# Tuning an antibody Fv against a Bacillota nucleotidyl transferase domain protein

The target is a polymerase nucleotidyl transferase domain-containing protein from Bacillota.

Target sequence: MDIKREKEEYEALLKSELERITAELKKLGAEKILLFGSYARGREDLFTDLDIIAILKSDLPFIDRIGFIYRKIAPRVAADILVYTPEEWETVKEKPFFKKAVAEGRVLYEKVGDGRG

Starting Fv, with VH and VL each numbered sequentially: VH: EVQLLESGGGLVQPGGSLRLSCAASGFTIDDDRMSWVRQAPGKGLEWVSSIRHGGYAIYYADSVKGRFTISRDNSKNTLYLQMNSLRAEDTAVYYCARLSSSKKNSPRSQPVWGQGTTVTVSS VL: QAVLTQPASLSASPGASASLTCTLRSGINVRYQRIYWYQQKPGSPPQYLLRYLFDFDKQQGSGVPSRFSGSKDASANAGILLISGLQSEDEADYYCMILHLQDLVFGGGTKLTVL

In silico complex, binder last:
């Protein structure tokens, strides 16, 4: 197989998987979905993981939320999905790591009528 | 030269606690996936916990959730594993391992393992 | 069903080739999994050998001889570590690993015996 064709096929898989994961997170009630990390930055010298922050209401502790999300979504590629409640997000979004992630990333989804867009 | 050095192992009774450390040199712990992996006597490798993305991406094996806490101290370039409510089945050599975020073909971008520290949980 | 399955042992003669398999559980497609391989000798930590996703995305470990190579068998849903020109120092335990749902998942390991 042509190496160029394999690379294009894998990149198309990443794109389609990002779209699928976003749709699944919306079905789970996500209020905001952010893409960050190497895929958002376009850094070809890094492993191209899908790195996602989802803000959604949950009664589960932080660690258990991630397990629940992975069971529901079952990503087909390497993907980090960080899940915060709206209340938790208001606290952590001002920390240097998250400010950089927001600045270098992009919003994939934000629920209409949350008061701020 | 990238190196990882574990410490803090020892003998502890069931229900006890230990804190393992992993000192990193030759790189800065940041976006790399830092992991604890253990190996019980005569057994294979078992993943325990990972931390990535400045400490905000944290993952645990089901067997240790709620008992173990992975953390890091950037000022000391050190990874930690706080182990509470230890059980006999936690007896193992504990390795610190790094998966680089870089896919460049260089010695500094390769997976690295420490030498391990032994934890024995026994009455 | 285990996520990764490796045969417990394999024997081969010096100078021959050994093909070590790492079979993924049904429902996990080997084509999209980056497979890492490690060698471990008694009393020592694991040592990185190589990783393989596609020919465009692979890495040979520093100092690892070119007679070690990675590939995949899609029909068997398996990663392959090929060791050609077997030498006595290749006698070791070999582990495959993948990132599965952000867990590091190891196979059970294969003990390779060289005469």
């Amino acid at each position: 197989m042509d190496i160029k064709r394999e690379k294009e096929e894998y990149e198309a898989l990443l794109k389609s998987e990002l779209e699928r994961i976003t749709a699944e997170l919306k079905k789970l009630g996500a209020e905001k979905i952010l893409l960050f990390g190497s895929y958002a930055r376009g850094r070809e010298d890094l492993f191209t993981d899908l790195d996602i922050i989802a803000i959604l209401k949950s009664d589960l502790p932080f660690i258990d939320r991630i397990g629940f999300i992975y069971r529901k979504i079952a990503p087909r590629v390497a993907a980090d999905i960080l899940v915060y409640t709206p209340e938790e997000w208001e606290t952590v979004k001002e920390k240097p790591f998250f400010k950089k992630a927001v600045a270098e990333g992009r919003v994939l989804y934000e629920k209409v009528g949350d008061g701020r867009g | 030269e990238v190196q990882l050095l574990e410490s803090g192992g020892g003998l502890v009774q069931p229900g006890g606690s230990l804190r393992l450390s992993c000192a990193a040199s030759g790189f800065t712990i940041d976006d790399d996936r830092m992991s604890w992996v253990r190996q019980a006597p005569g057994k294979g490798l078992e993943w325990v916990s990972s931390i990535r993305h400045g400490g905000y991406a944290i993952y645990y094996a089901d067997s240790v959730k709620g008992r173990f806490t992975i953390s890091r101290d950037n000022s000391k370039n050190t990874l930690y594993l706080q182990m509470n409510s230890l059980r006999a089945e936690d007896t193992a050599v504990y390795y610190c391992a790094r998966l680089s975020s870089s896919k460049k073909n260089s010695p500094r971008s390769q997976p690295v393992w420490g030498q391990g520290t032994t934890v024995t949980v026994s009455s | 069903q285990a996520v990764l399955t490796q045969p417990a042992s394999l024997s081969a003669s010096p100078g021959a080739s050994a093909s070590l398999t790492c079979t993924l559980r049904s429902g996990i497609n080997v084509r999209y999994q980056r497979i890492y391989w490690y060698q471990q000798k008694p009393g020592s930590p694991p040592q990185y050998l190589l990783r393989y996703l596609f020919d465009f995305d692979k890495q040979q470990g520093s100092g690892v001889p070119s007679r070690f190579s990675g590939s995949k068998d899609a029909s068997a849903n398996a990663g392959i570590l090929l060791i050609s020109g077997l030498q006595s120092e290749d006698e070791a335990d070999y582990y495959c690993m993948i990132l599965h749902l952000q867990d590091l998942v190891f196979g059970g390991g294969t003990k390779l015996t060289v005469l």

All structures and binding effects described here are computed predictions, not experimental measurements.

## Step 1: VH p.Arg52Lys, VH p.Ile58Trp and VL p.Gln102Ile

Might this variant be expected to bind more poorly than the starting design? No; it should bind better, and it becomes the reference.

VH Trp58 rests against target Phe62 and Ile63, where isoleucine only grazed Ile63. VL Ile102 stays on target Tyr70 but gives up glutamine's contacts with Asp80 and the Ala79 backbone. VH Lys52 keeps the salt bridge to target Asp80 and drops the one to Asp51. Added hydrophobic contact may outweigh the polar losses, though no single replacement can take the credit.

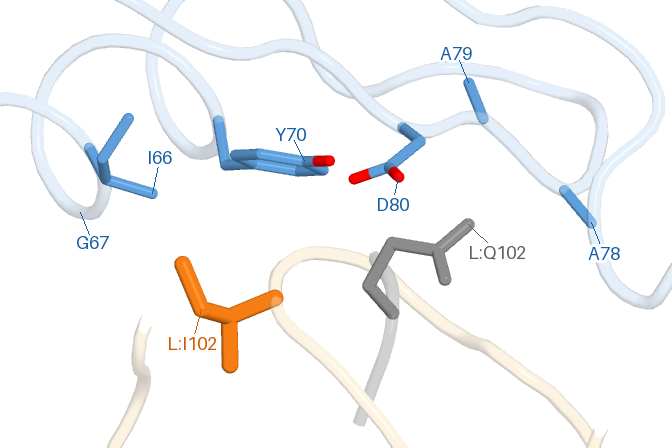
VL p.Gln102Ile near target Tyr70, Ala79 and Asp80, with the old side chain gray, the new one orange and target residues blue. Throughout, dashed lines are the polar contacts of just the one model drawn; the text counts only contacts that most of the models share.

## Step 2: VH p.His53Tyr and VL p.Leu101Gly

Would these replacements tighten or loosen the predicted grip? Neither, likely, so the reference stands.

VH Tyr53 preserves histidine's contacts with target Phe36, Asp80, Leu82 and Phe97 and adds a hydrogen bond to Asp51. VL Leu101 only skims the target at this stage, so glycine may have little to lose.

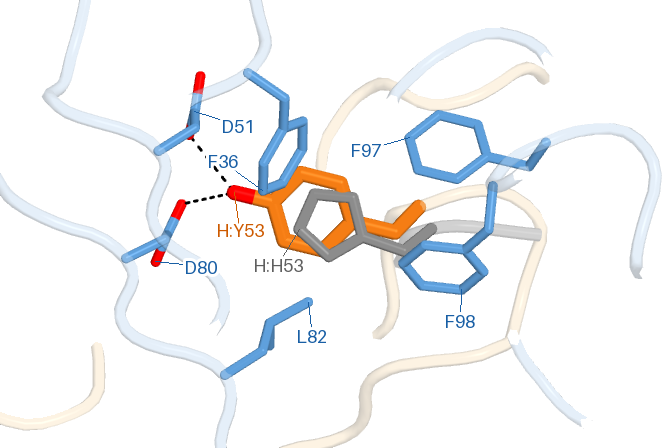
VH p.His53Tyr among target Phe36, Asp51, Asp80 and Phe97.

## Step 3: VH p.Lys52Ser, VH p.Tyr59Phe and VL p.Tyr36Ala

Do these replacements bring about stronger binding than that of the reference? No, predicted binding weakens, and they are dropped.

VH Ser52 loses lysine's salt bridge to target Asp80, and VL Ala36 loses tyrosine's contact with target Phe47. VH Phe59 still meets target Ile66, but VH His53 lets go of target Phe36 and its hydrogen bond to Asp80. Either shortened side chain could be responsible.

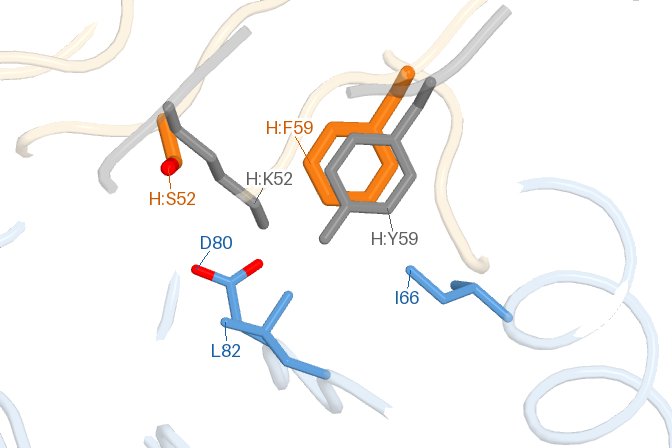
VH p.Tyr59Phe and VH p.Lys52Ser with target Ile66, Asp80 and Leu82.

## Step 4: VH p.Lys104Tyr, VL p.Arg31Lys and VL p.Arg51Leu

If these replacements were made, would binding suffer? Yes, it is predicted to, so the reference is kept.

VH Tyr104 reaches target Phe36, whereas lysine brushed Glu44. VL Lys31 maintains the salt bridge to target Glu9, and VL framework position 51 has no lasting target contact with either side chain. These contacts do not explain the decline.

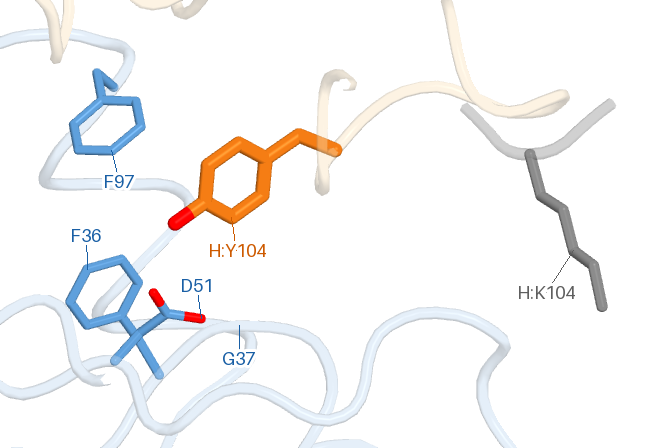
VH p.Lys104Tyr near target Phe36, Asp51 and Phe97, with the old binder overlaid on the new pose.

## Step 5: VH p.Tyr56His and VL p.Phe54Gly

Does this variant hold on to the target more tightly? Seemingly yes, by prediction, and both replacements are carried forward.

VH His56 keeps target Lys95 and Phe98 and adds Phe97, while a backbone hydrogen bond with Tyr84 disappears. VL Gly54 gives up the ring that lay against target Glu6 and Tyr10, but neighboring VL Asp55 gains a backbone hydrogen bond with Glu6. Glycine's flexibility may let this loop settle, although the replacements are not tested separately.

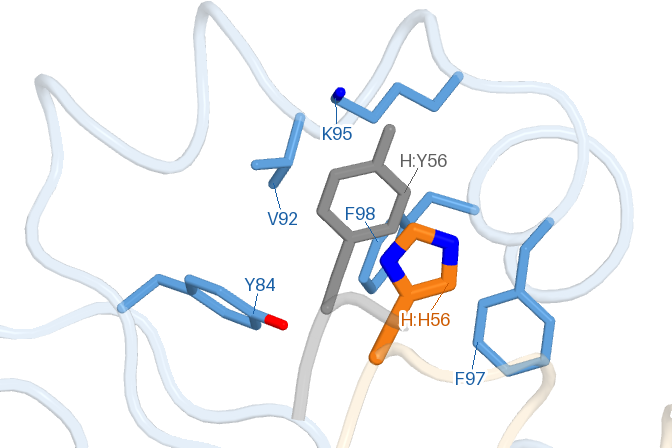
VH p.Tyr56His beside target Tyr84, Lys95, Phe97 and Phe98.

## Step 6: VL p.Phe56Asn

Might this variant be expected to bind more poorly? Yes, far poorer binding is expected, and phenylalanine stays.

VL Phe56 lies across target Glu6, Lys7 and Tyr10, whereas asparagine reaches only Ile3. The pose shifts, bringing new contacts with target Tyr10 and Phe47 but breaking the salt bridge from VH Arg33 to target Asp80 and the hold of CDR-L1 on target Arg76. The broad ring appears to anchor the Fv on this helix in a way a small amide cannot.

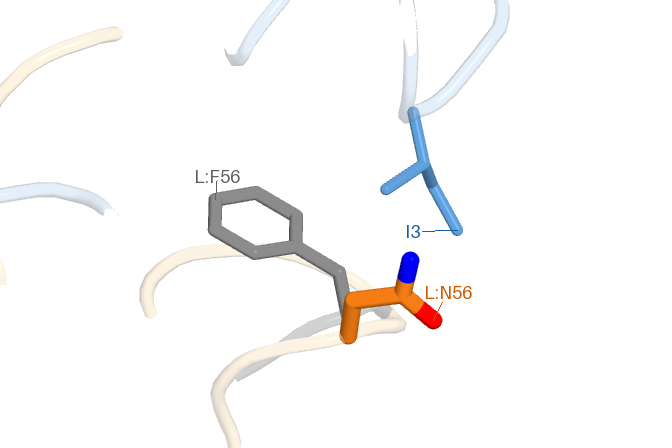
VL p.Phe56Asn with target Ile3, the old binder overlaid on the new pose.

## Step 7: VL p.Ile102Pro

Would this replacement tighten or loosen the grip? It is predicted to tighten it, giving a new reference.

Proline sits against target Tyr70 just as isoleucine does, so the differences lie elsewhere. VH Arg33 gains a salt bridge to target Asp49, and VL Arg34 settles against target Phe47 and hydrogen-bonds to its backbone, while VH His53 loses its bond to target Asp80. Proline restricts the backbone and may hold CDR-L3 in a shape that seats other loops better.

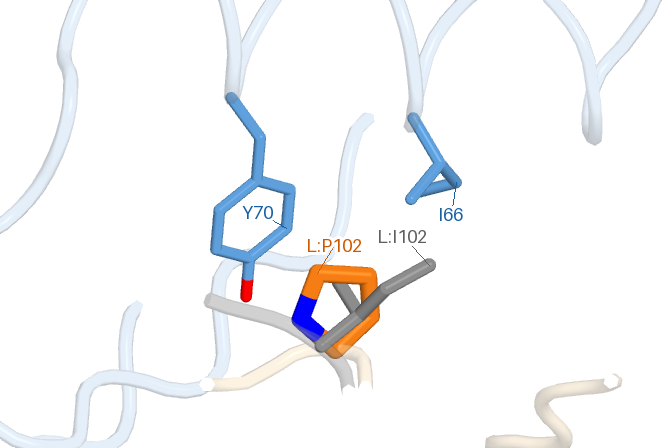
VL p.Ile102Pro next to target Ile66 and Tyr70.

## Step 8: VH p.Lys52Arg

Does returning to arginine bring about stronger binding? No; predicted binding roughly matches the reference, which keeps lysine.

VH Lys52 now forms salt bridges with target Asp49, Asp51 and Asp80, and arginine retains those with Asp51 and Asp80. Either positive side chain seems to suit this acidic cluster.

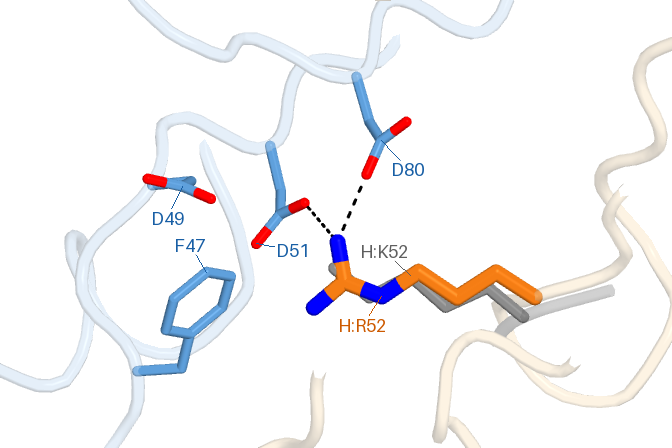
VH p.Lys52Arg with target Asp49, Asp51 and Asp80.

## Step 9: VH p.Lys52Arg and VH p.His56Tyr

If both starting residues were restored, would binding suffer? No, it is predicted to hold steady, and the reference is unchanged.

VH Arg52 again misses target Asp49. VH Tyr56 covers target Phe97 and Phe98, as histidine does, and also touches Lys95. Either ring appears adequate, which hints that the gain in step 5 owes more to VL Gly54.

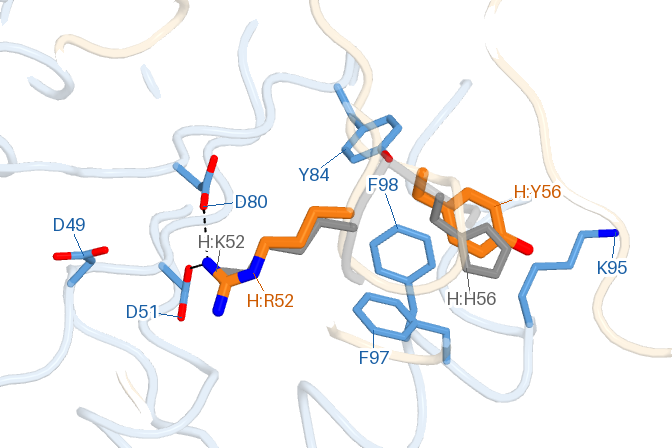
VH p.His56Tyr and VH p.Lys52Arg with target Asp49, Asp51, Asp80, Phe97 and Phe98.

## Step 10: VH p.Lys52Arg and VL p.Phe56Pro

Does this variant hold on more tightly? Seemingly not; its modelled grip loosens sharply, and it is set aside.

VL Pro56 keeps target Glu6, Lys7 and Phe47 and adds Ile3, but loses Tyr10. VH Arg52 bridges only to target Asp80, and VH Arg33 loses its bridges to target Asp49 and Asp80. Since the arginine replacement alone makes little difference, exchanging the aromatic ring for proline is the likelier cause.

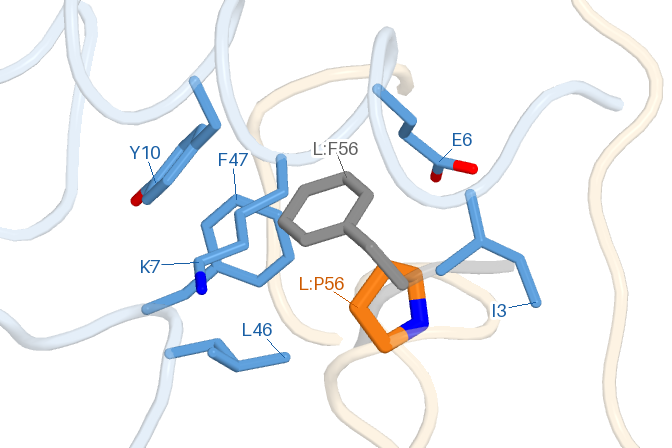
VL p.Phe56Pro among target Ile3, Glu6, Lys7, Tyr10 and Phe47.

## Step 11: VH p.His56Tyr and VL p.Tyr32Leu

Might this pair be expected to weaken binding? No; binding should be similar, and the reference stays.

Either ring at VH position 56 meets target Phe97 and Phe98. VL Leu32 retains tyrosine's contacts with target Leu13 and Arg76 and adds Tyr10 and Val77, suggesting that nonpolar bulk is enough here.

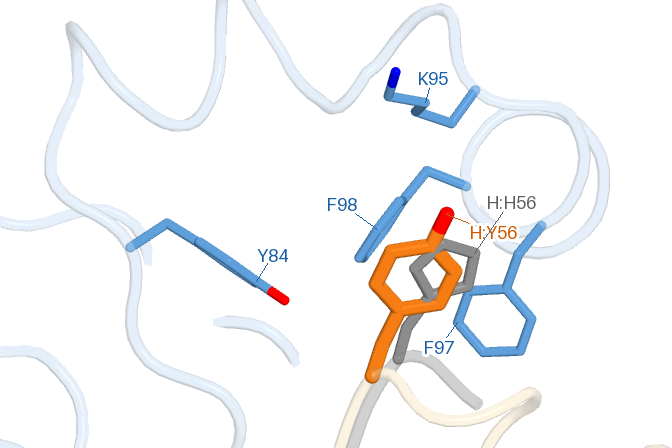
VH p.His56Tyr near target Lys95, Phe97 and Phe98.

## Step 12: VL p.Asp55Phe

Would this replacement tighten or loosen the modelled grip? Probably neither, so aspartate remains.

Phenylalanine removes a negative charge close to target Glu6 and reaches Met1, while keeping the Ile3 contact and the backbone hydrogen bond with Glu6. That looks favorable, and the contacts do not explain why no gain follows.

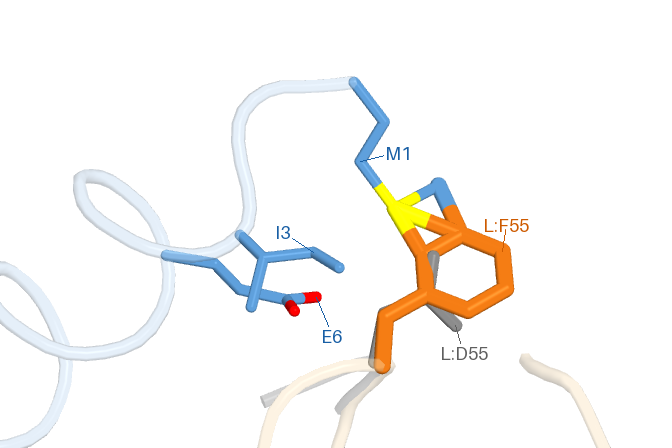
VL p.Asp55Phe beside target Met1, Ile3 and Glu6.

## Step 13: VH p.His53Lys, VL p.Phe56Asn and VL p.Leu99Val

Does this combination bring about stronger binding? No, predicted binding weakens greatly, and none of it is kept.

VH Lys53 forms salt bridges with target Asp51 and Asp80 but leaves Phe36. VH Arg33 and VH Lys52 lose bridges of their own, perhaps through crowding of positive charge. VL Val99 falls short of target Ala78, and VL Asn56 again touches only target Ile3. Judging by step 6, the asparagine alone could account for a large loss.

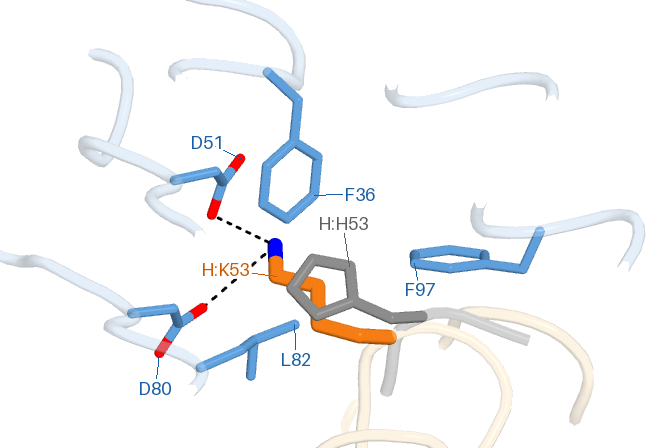
VH p.His53Lys among target Phe36, Asp51, Asp80 and Phe97.

## Step 14: VH p.Lys52His and VH p.His53Tyr

If these neighbors were replaced together, would binding suffer? No, it is expected to hold steady, leaving the reference in place.

VH His52 gives up lysine's salt bridges and merely grazes target Asp80. VH Tyr53 keeps target Phe36, Phe97 and the hydrogen bond to Asp51, adding Leu82 and a bond to Asp80, while VL Arg34 picks up target Asp49. These gains may compensate, so salt bridges from VH position 52 appear dispensable in this setting.

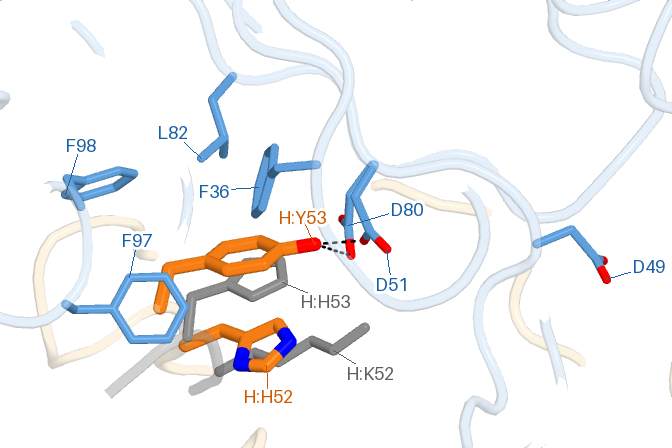
VH p.His53Tyr and VH p.Lys52His with target Phe36, Asp49, Asp51, Asp80 and Phe97.

## Step 15: VH p.His53Ser, VL p.Tyr32Phe and VL p.Leu101Lys

Does this variant hold the target more tightly? Seemingly not; its predicted grip is far looser, and the reference stands.

VH Ser53 loses target Phe36 and Asp51 and scarcely reaches Phe97. VL Lys101 leaves target Ala78, Ala79 and Asp80 for Tyr70, which VL Pro102 no longer touches. VL Phe32 preserves target Leu13 and Arg76 and adds Val77, so the serine and lysine are the likelier culprits, though neither is isolated.

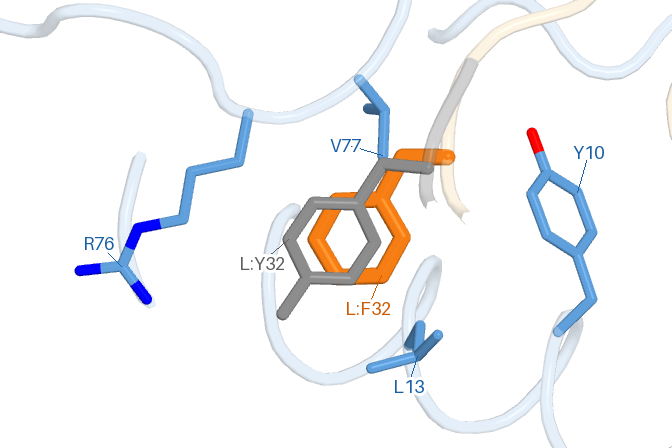
VL p.Tyr32Phe near target Tyr10, Leu13, Arg76 and Val77.

## Step 16: VL p.Phe56Gln and VL p.Leu99His

Might this variant be expected to bind more poorly? Yes, poorer binding is expected, and it is not adopted.

VL Gln56 holds target Glu6 and Lys7 but loses the aromatic Tyr10 and Phe47. VL His99 stays on target Ala78 and adds a hydrogen bond to Asp80, while VH Arg33 and VH Lys52 lose salt bridges. The missing phenyl ring is again a plausible cause, though histidine may contribute.

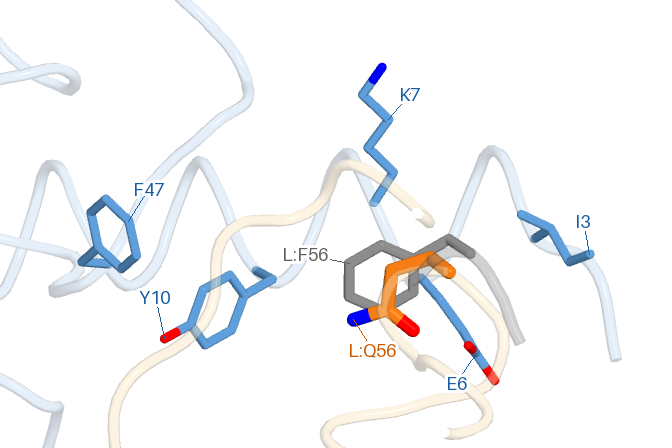
VL p.Phe56Gln among target Glu6, Lys7, Tyr10 and Phe47.

## What this target wants from a binder

The best design is the reference from step 7, predicted to bind far better than the start. It carries VH p.Arg52Lys, p.Tyr56His and p.Ile58Trp, with VL p.Phe54Gly and p.Gln102Pro.

Final Fv: VH: EVQLLESGGGLVQPGGSLRLSCAASGFTIDDDRMSWVRQAPGKGLEWVSSIKHGGHAWYYADSVKGRFTISRDNSKNTLYLQMNSLRAEDTAVYYCARLSSSKKNSPRSQPVWGQGTTVTVSS VL: QAVLTQPASLSASPGASASLTCTLRSGINVRYQRIYWYQQKPGSPPQYLLRYLGDFDKQQGSGVPSRFSGSKDASANAGILLISGLQSEDEADYYCMILHLPDLVFGGGTKLTVL

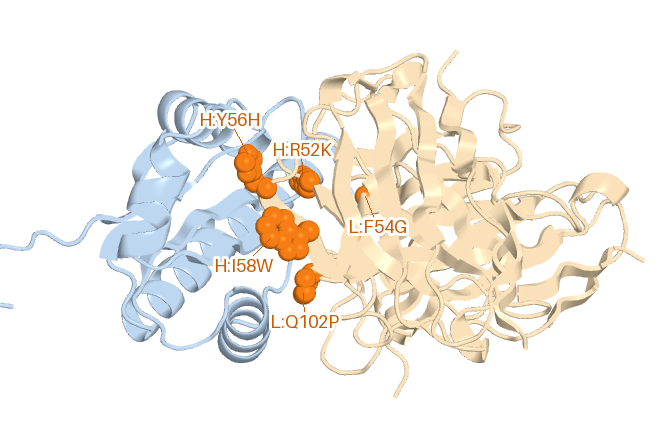
The whole final complex, with the target pale blue, the binder pale orange and side chains that differ from the start as orange spheres.

The predictions most clearly favor phenylalanine at VL position 56, against target Glu6, Lys7, Tyr10 and Phe47. They also favor positive or hydrogen-bonding partners for target Asp49, Asp51 and Asp80, supplied by VH Arg33 and by lysine or arginine at VH position 52. Histidine there is tolerated alongside VH Tyr53.

Histidine or tyrosine at VH positions 53 and 56 suits the aromatic patch of target Phe36, Phe97 and Phe98, and tyrosine or leucine at VL position 32 suits target Leu13 and Arg76. Proline is preferred to isoleucine at VL position 102, beside target Tyr70. VH Trp58, on target Phe62, and VL Gly54 belong to favorable combinations, though neither is tested alone.

The predictions argue against an amide or proline at VL position 56 and, less certainly, against serine at VH position 52 or 53, alanine at VL position 36 and lysine at VL position 101. An extra local contact often brings no predicted gain, so each replacement is best judged by what happens across the whole interface.